# Editing a minibinder against an LprI-like domain

An aspartate stands out on the target's helical surface, a negative charge amid isoleucine, threonine and phenylalanine side chains. The target is the lysozyme inhibitor LprI-like N-terminal domain-containing protein of Octadecabacter temperatus.

Target sequence: MTLASSLVTAEHAADCLSIVNENQVRENGCVQSQDPTECWADEAAAWDLQLAIEFTDAMTFIKFSIGQNFANDLQASQISWSNTRERDCKVYWPLLFAHDSGAAYCHAEYTAKRIDFLRDVVNRSEFQG

Starting design, an 86-residue minibinder: DDDDDDDDDDEDDEEEYVEKRLERAAENAEEVLKKSNLGNLGELLLDKVEERIEEIEVKFKDDPEIAEEMAEDFLKYLLEFLKLLL

Predicted starting complex, target first:
Amino acid sequence: MTLASSLVTAEHAADCLSIVNENQVRENGCVQSQDPTECWADEAAAWDLQLAIEFTDAMTFIKFSIGQNFANDLQASQISWSNTRERDCKVYWPLLFAHDSGAAYCHAEYTAKRIDFLRDVVNRSEFQG
Amino acid sequence: DDDDDDDDDDEDDEEEYVEKRLERAAENAEEVLKKSNLGNLGELLLDKVEERIEEIEVKFKDDPEIAEEMAEDFLKYLLEFLKLLL
């Protein structure tokens, strides 16, 4: 397993999670970093971890509000979306200035939009329950 | 319930059984995160997971068995997703 050497302090990790907790994509947040490549990698990992939390929330609430069959549909939706993000970002990344930040931006933008959807799912499932 | 095990020796108490499953699921998720290359992000994610579990338990405080089942399902779904991510 490749070591994630990009996180050096707990304060840096907390900063990344704070950014993704607000679900706000930043285009130039790592431009001023002393190691921008590491900073972008940390941010991408934070987005993936926040997505895990939000997806898990949605799965749990859907199961208990409208049943396992719909949770299974959500899981299938998540897998299809993840594949779509990967494929779309392969096309979209070169159009974003062929810069290291372009790949991170595409990843964050797709993930933030998916998080919005998952949060809406949770909100609607709580209203019905 | 009282300490009187009317459900008895063959099976566990429903509430105790769910609690043990929840602890097992939490340990599995923690182990996966600690084995990952996430470092400090993984530790802070565990804090967020614990906070989310507490929110579920507070929200369904009047139905503790439901709260524990939801918390367990949350951890199980999280573990499944983390295996795909990592």

All structures and binding outcomes here were computed, and none was measured.

The binder faced the target mainly with helices 2 and 3. Its Arg52 paired with that aspartate, the target's Asp57, while its Phe74, Tyr77, Leu78 and Phe81 lay along the same target helix. Every edit was made in the binder, and each mutant was compared with the incumbent, the best design up to that point.

## 1. F74R and F81V

Together, F74R and F81V were predicted to impair binding severely. In helix 3, Phe74 had covered the target's Ile53, Thr56 and Asp57, and Phe81 its Ala52 and Phe55. No reliable pose emerged, perhaps because neither a charged chain nor a small branch could replace a broad ring.

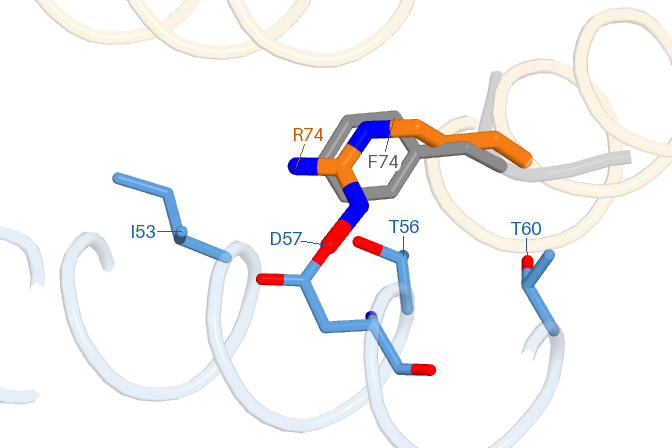
F74R near target Ile53, Thr56, Asp57 and Thr60, with the old side chain gray, the new one orange and the target's residues blue. Dashes in these pictures mark polar contacts in a single prediction; only those that persist from model to model count as bonds in the text.

## 2. L38F and V49F

L38F with V49F was expected to hurt badly. Loop residue Leu38 had rested on target Leu49, while Val49 in helix 2 only grazed target Ile53. The mutant could not be placed confidently, so crowding by the larger rings is only a guess.

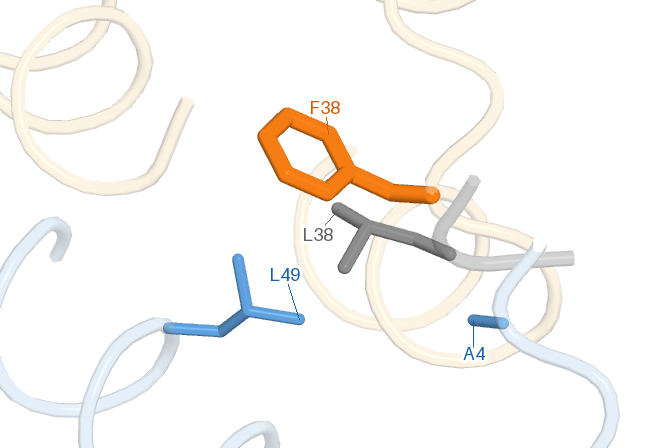
L38F laid onto the earlier design's pose, near target Ala4 and Leu49.

## 3. N40Y and F74L

The pairing of N40Y and F74L was predicted to be harmful. In helix 2, Tyr40 touched target Val8 and Ala10 but lacked the asparagine's hydrogen bond to the backbone of target Thr9. Leu74 scarcely reached the surface that phenylalanine had covered. Either loss could have mattered.

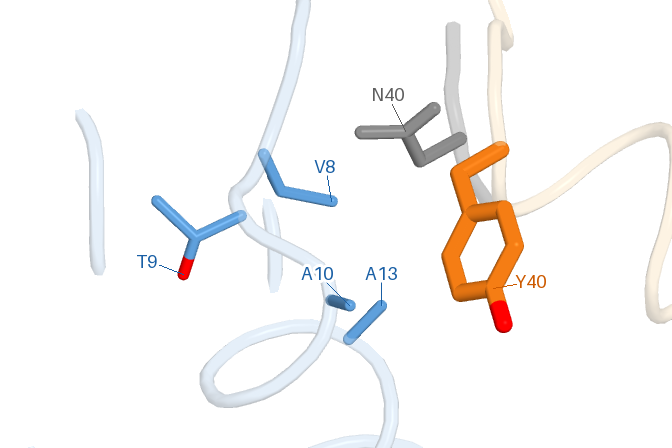
N40Y beside target Val8, Thr9, Ala10 and Ala13.

## 4. L44V and D73G

L44V plus D73G was expected to hurt. The shorter Val44 in helix 2 kept target Leu17 but lost Ala13. In helix 3, Gly73 gave up the aspartate's salt bridge to target Lys63 and its contact with Phe64. Glycine also tends to destabilize helices.

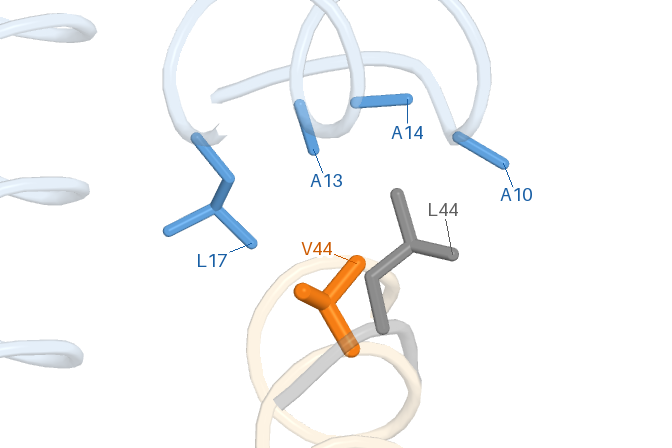
L44V near target Ala13 and Leu17.

## 5. L45E and R52K

The mutant carrying L45E and R52K was predicted to impair binding. In helix 2, Lys52 preserved the salt bridge to target Asp57. Glu45 still met target Leu49 and Ile53 and added Leu17, but holding a carboxylate among these hydrophobic groups was probably costly.

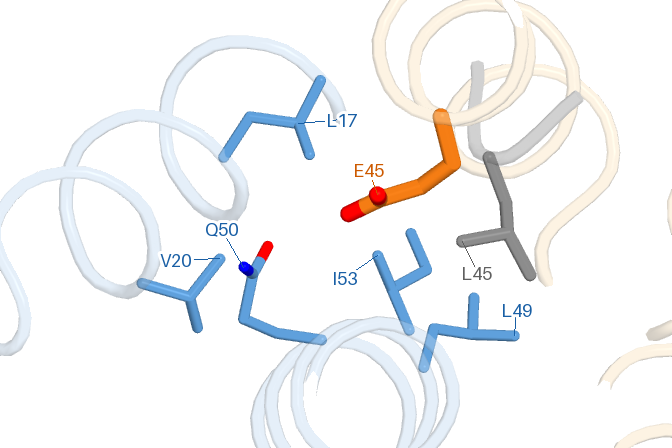
L45E among target Leu17, Leu49 and Ile53.

## 6. R52N and L78Y

R52N and L78Y were jointly predicted to be harmful, and gave no trustworthy pose. A short, neutral asparagine cannot form a salt bridge with target Asp57. Tyrosine may also have been too bulky where Leu78 had fitted against target Ala52 and Thr56.

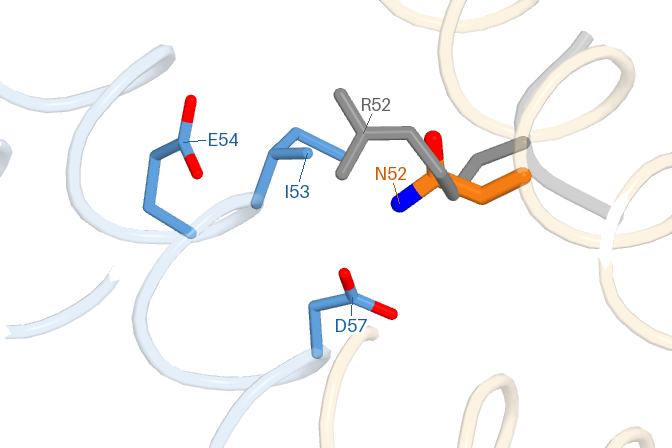
R52N near target Ile53, Glu54 and Asp57.

## 7. R52F and F74W

Combining R52F with F74W was expected to hurt. Phe52 found target Thr60 and Phe61 but abandoned the salt bridge to Asp57. Trp74 hydrogen-bonded to that aspartate while losing target Ile53. A neutral hydrogen bond may have been a poor substitute for the charge pair.

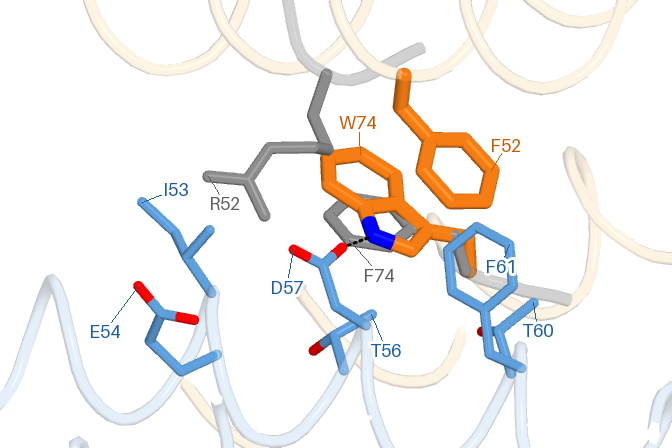
F74W and R52F with target Ile53, Asp57, Thr60 and Phe61.

## 8. L45K and F74A

L45K alongside F74A was predicted to be very harmful, and no dependable pose was found. Lysine brought a charge to the position that had faced target Leu49 and Ile53, and alanine removed the central ring. Both plausibly undermined hydrophobic packing.

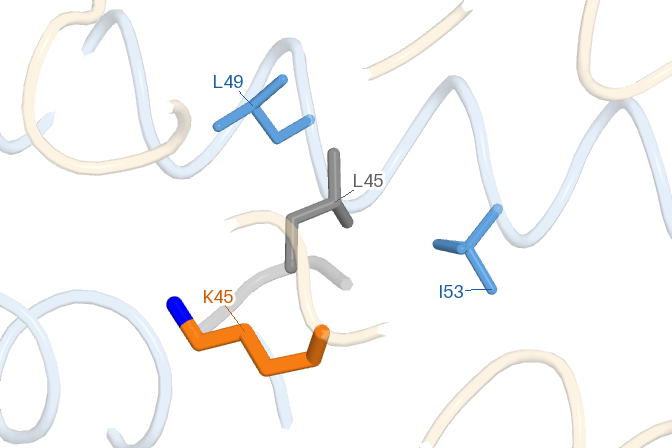
L45K laid onto the earlier design's pose, near target Leu49 and Ile53.

## 9. S36Q and Y77M

S36Q with Y77M was predicted to impair binding. Position 36 in helix 1 made no lasting contact in either form. Met77 kept target Thr56 and Met59 but lost Thr60, suggesting that a slender chain covered this surface less well than a ring.

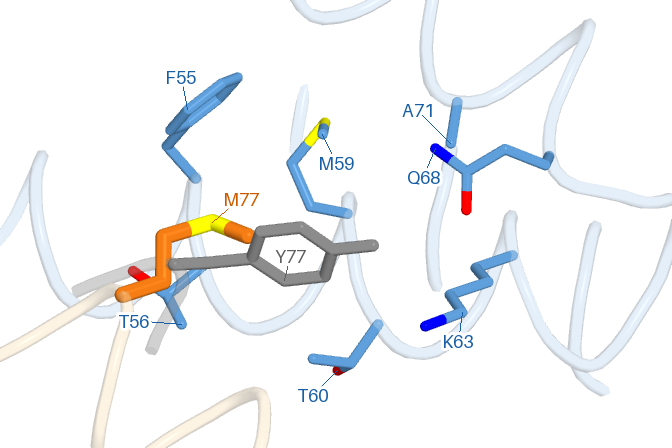
Y77M near target Thr56, Met59 and Thr60.

## 10. D73Y

D73Y alone was predicted to improve binding. Tyr73 forfeited the salt bridge to target Lys63 but still lay against Lys63 and Phe64, and now reached Met59 and Thr60. The broader packing apparently outweighed an exposed charge pair. This mutant became the incumbent.

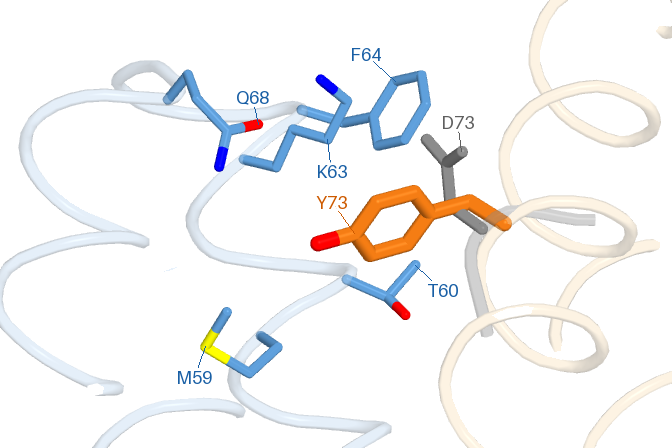
D73Y against target Met59, Thr60, Lys63 and Phe64.

## 11. E69L and Y73I

E69L and Y73I together were expected to hurt. In helix 3, Leu69 only brushed target Phe64, on which glutamate had rested. Ile73 retained just Thr60 of the tyrosine's target patch, and the binder's Leu78 lost its contacts too. Hydrophobicity without reach seemed insufficient.

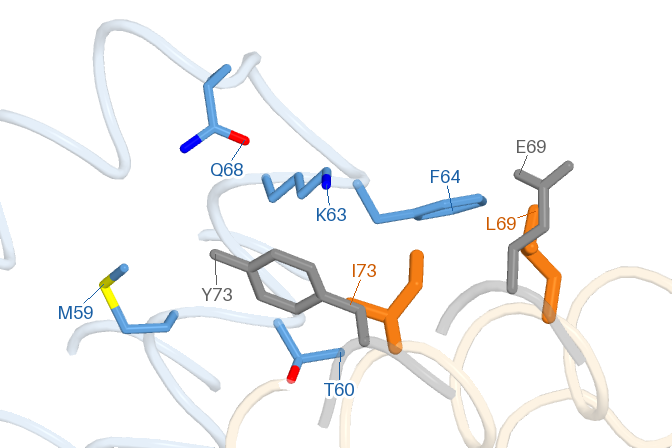
Y73I and E69L near target Met59, Thr60, Lys63 and Phe64.

## 12. N37T

The single edit N37T was predicted to be harmful. In the incumbent, this loop asparagine merely grazed target Ser6, and threonine made no stable contact. That small difference explains little, although binder Asn40, Leu41 and Lys48 also lost contacts, hinting at a disturbed loop.

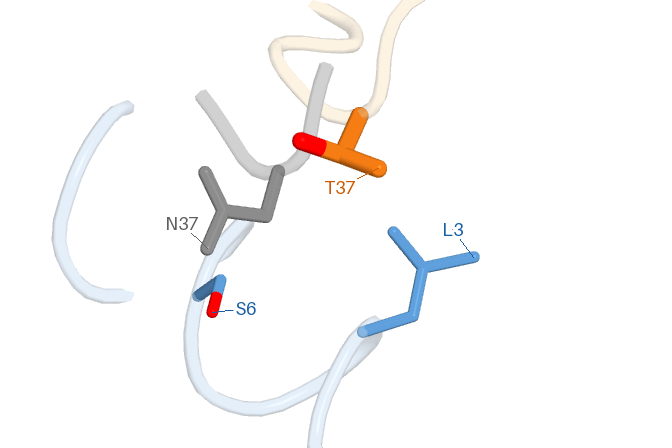
N37T near target Leu3 and Ser6.

## 13. R52K and I66L

R52K with I66L was expected to help. Lys52 kept the salt bridge to target Asp57 and added packing on Ile53. In helix 3, Leu66 reached target Phe64, which isoleucine had not steadily touched. Both edits were carried forward, though their shares of the gain are unknown. The result also cast suspicion on L45E in mutant 5.

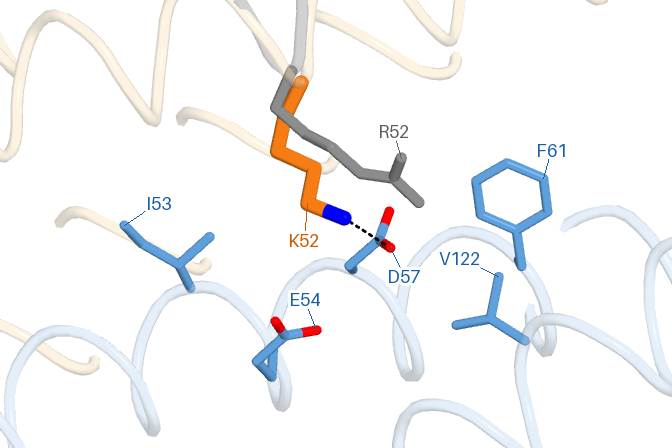
R52K beside target Ile53, Asp57 and Phe61.

## 14. K59R

K59R was predicted to be harmless, but no improvement, and was not kept. Arg59 in helix 2 stayed on target Phe61 while losing the lysine's salt bridge to Glu126, which therefore seemed dispensable.

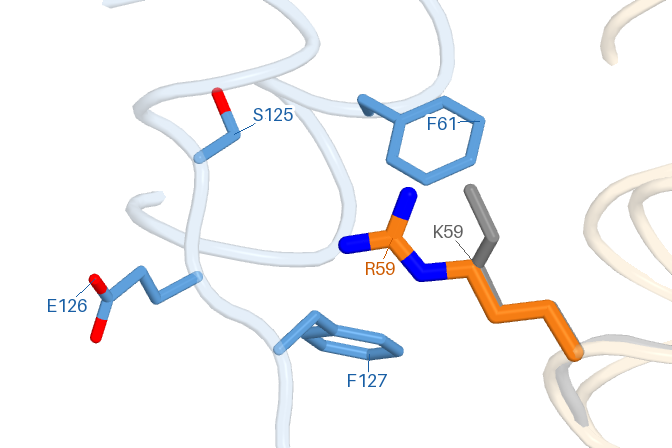
K59R near target Phe61 and Glu126.

## 15. L38R and L44D

L38R plus L44D was expected neither to help nor to hurt. In a shifted pose, Arg38 traded target Leu49 for Asp42, and Asp44 left target Ala13 and Leu17. Binder Leu33 moved onto target Leu49, possibly compensating. The incumbent stayed.

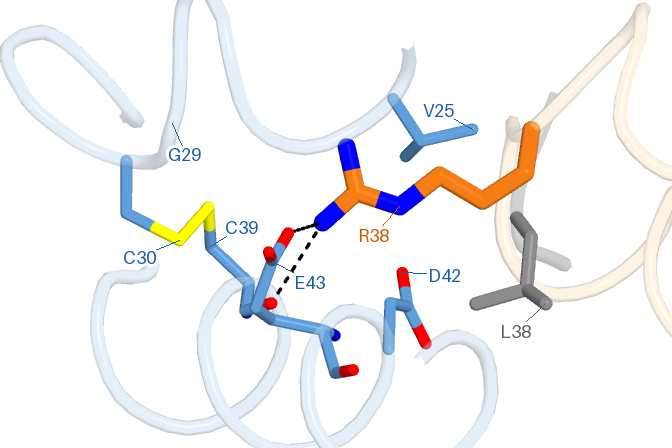
L38R near target Asp42 and Glu43, with the old binder laid onto the new pose.

## 16. L38M and L78E

L38M and L78E were predicted to impair binding sharply. The pose shifted, and Met38 lost target Leu49. Glu78 hydrogen-bonded to target Thr56 but gave up the leucine's packing on Ala52 and Ile53. A charge on this largely nonpolar patch was the likelier culprit.

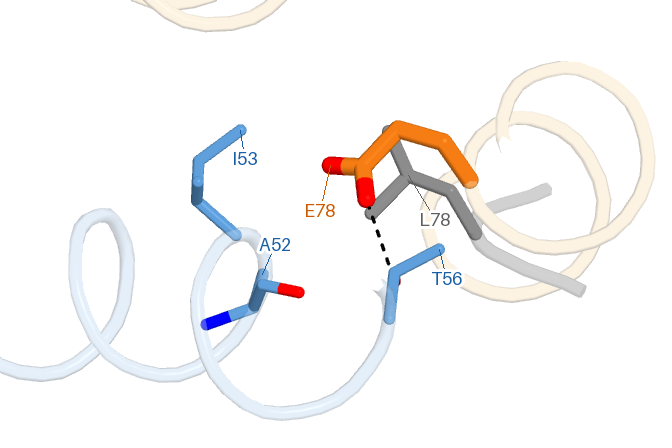
L78E near target Ala52, Ile53 and Thr56.

## 17. A29I and L44D

A29I together with L44D was predicted to be helpful. Position 29 in helix 1 had no steady target contact before or after. The pose shifted: Asp44 exchanged target Ala13 and Leu17 for the loop residue Ile19, which binder Leu45 also reached. Since L44D had brought no gain in mutant 15, it cannot take sole credit. Both edits entered the incumbent.

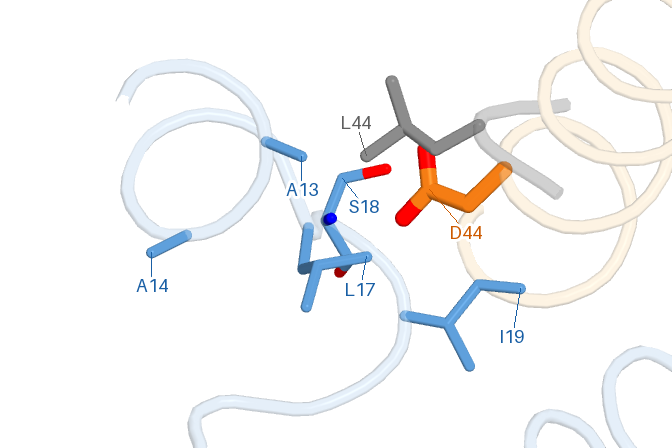
L44D near target Ala13, Leu17 and Ile19.

## 18. N40A and E68V

N40A with E68V was expected to make little difference. By now Asn40 had drifted from the target, and neither it, Glu68 in helix 3, nor their replacements made lasting contact. Neither edit was adopted.

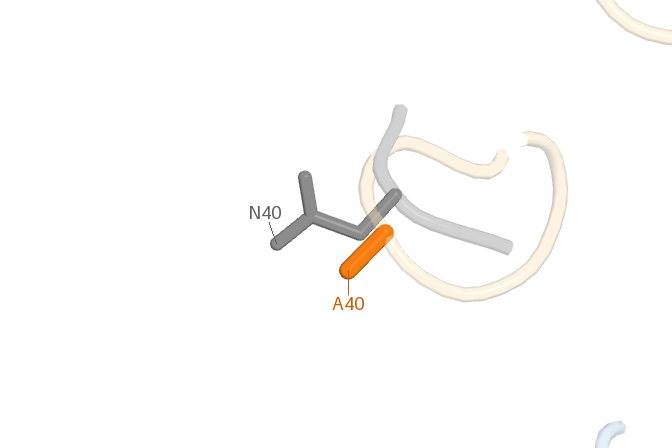
N40A, with no target residue close enough to draw.

## 19. K61R and L85V

K61R and L85V were predicted to be harmless, without a gain. Loop position 61 stayed clear of the target, and Val85 in helix 3 lost the leucine's contact with target Asp48. The pose shifted, and binder Tyr77 gained a hydrogen bond to target Gln75 while the contacts with Ile19 disappeared. These changes may have balanced out, and the incumbent remained.

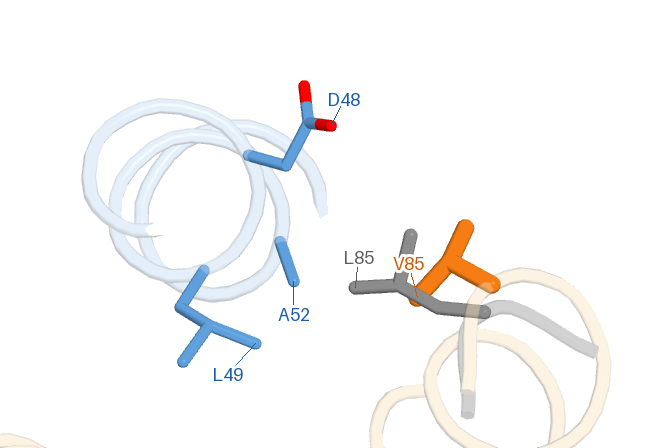
L85V near target Asp48, Leu49 and Ala52.

## What the target wants

The best design was mutant 17, carrying A29I, L44D, R52K, I66L and D73Y. It was predicted to bind far better than the starting design, with a confidently modelled interface.

Final sequence: DDDDDDDDDDEDDEEEYVEKRLERAAENIEEVLKKSNLGNLGEDLLDKVEEKIEEIEVKFKDDPELAEEMAEYFLKYLLEFLKLLL

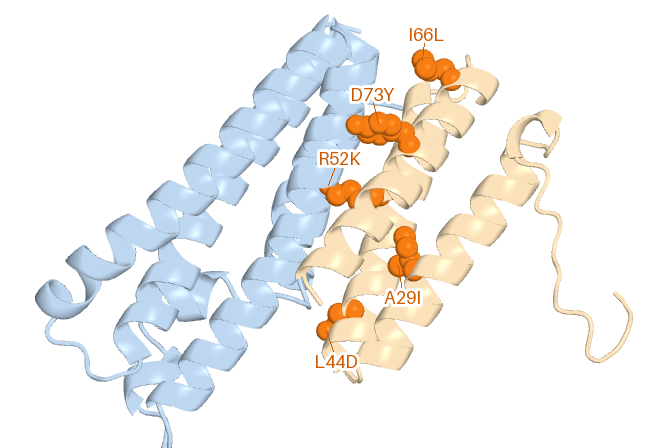
The final complex, with the target pale blue, the binder pale orange and the side chains that differ from the start as orange spheres.

The predictions favor broad hydrophobic coverage of the target surface from Leu49 to Phe64. The clearest lesson was tyrosine at binder position 73, spanning target Met59, Thr60, Lys63 and Phe64, with binder Leu66 and Met70 also meeting Phe64. They further favor rings at binder positions 74, 77 and 81, leucines at 45 and 78, and a long positive side chain at 52 to pair with target Asp57. These preferences are less certain, because they rest on paired edits.

The predictions argue against charges at binder positions 45, 74 and 78, against shrinking the aromatic side chains, and against threonine at loop position 37. The edges were more forgiving: the salt bridge to target Glu126, the leucine at binder position 44 and the contact at position 85 could each be given up without a predicted loss of binding.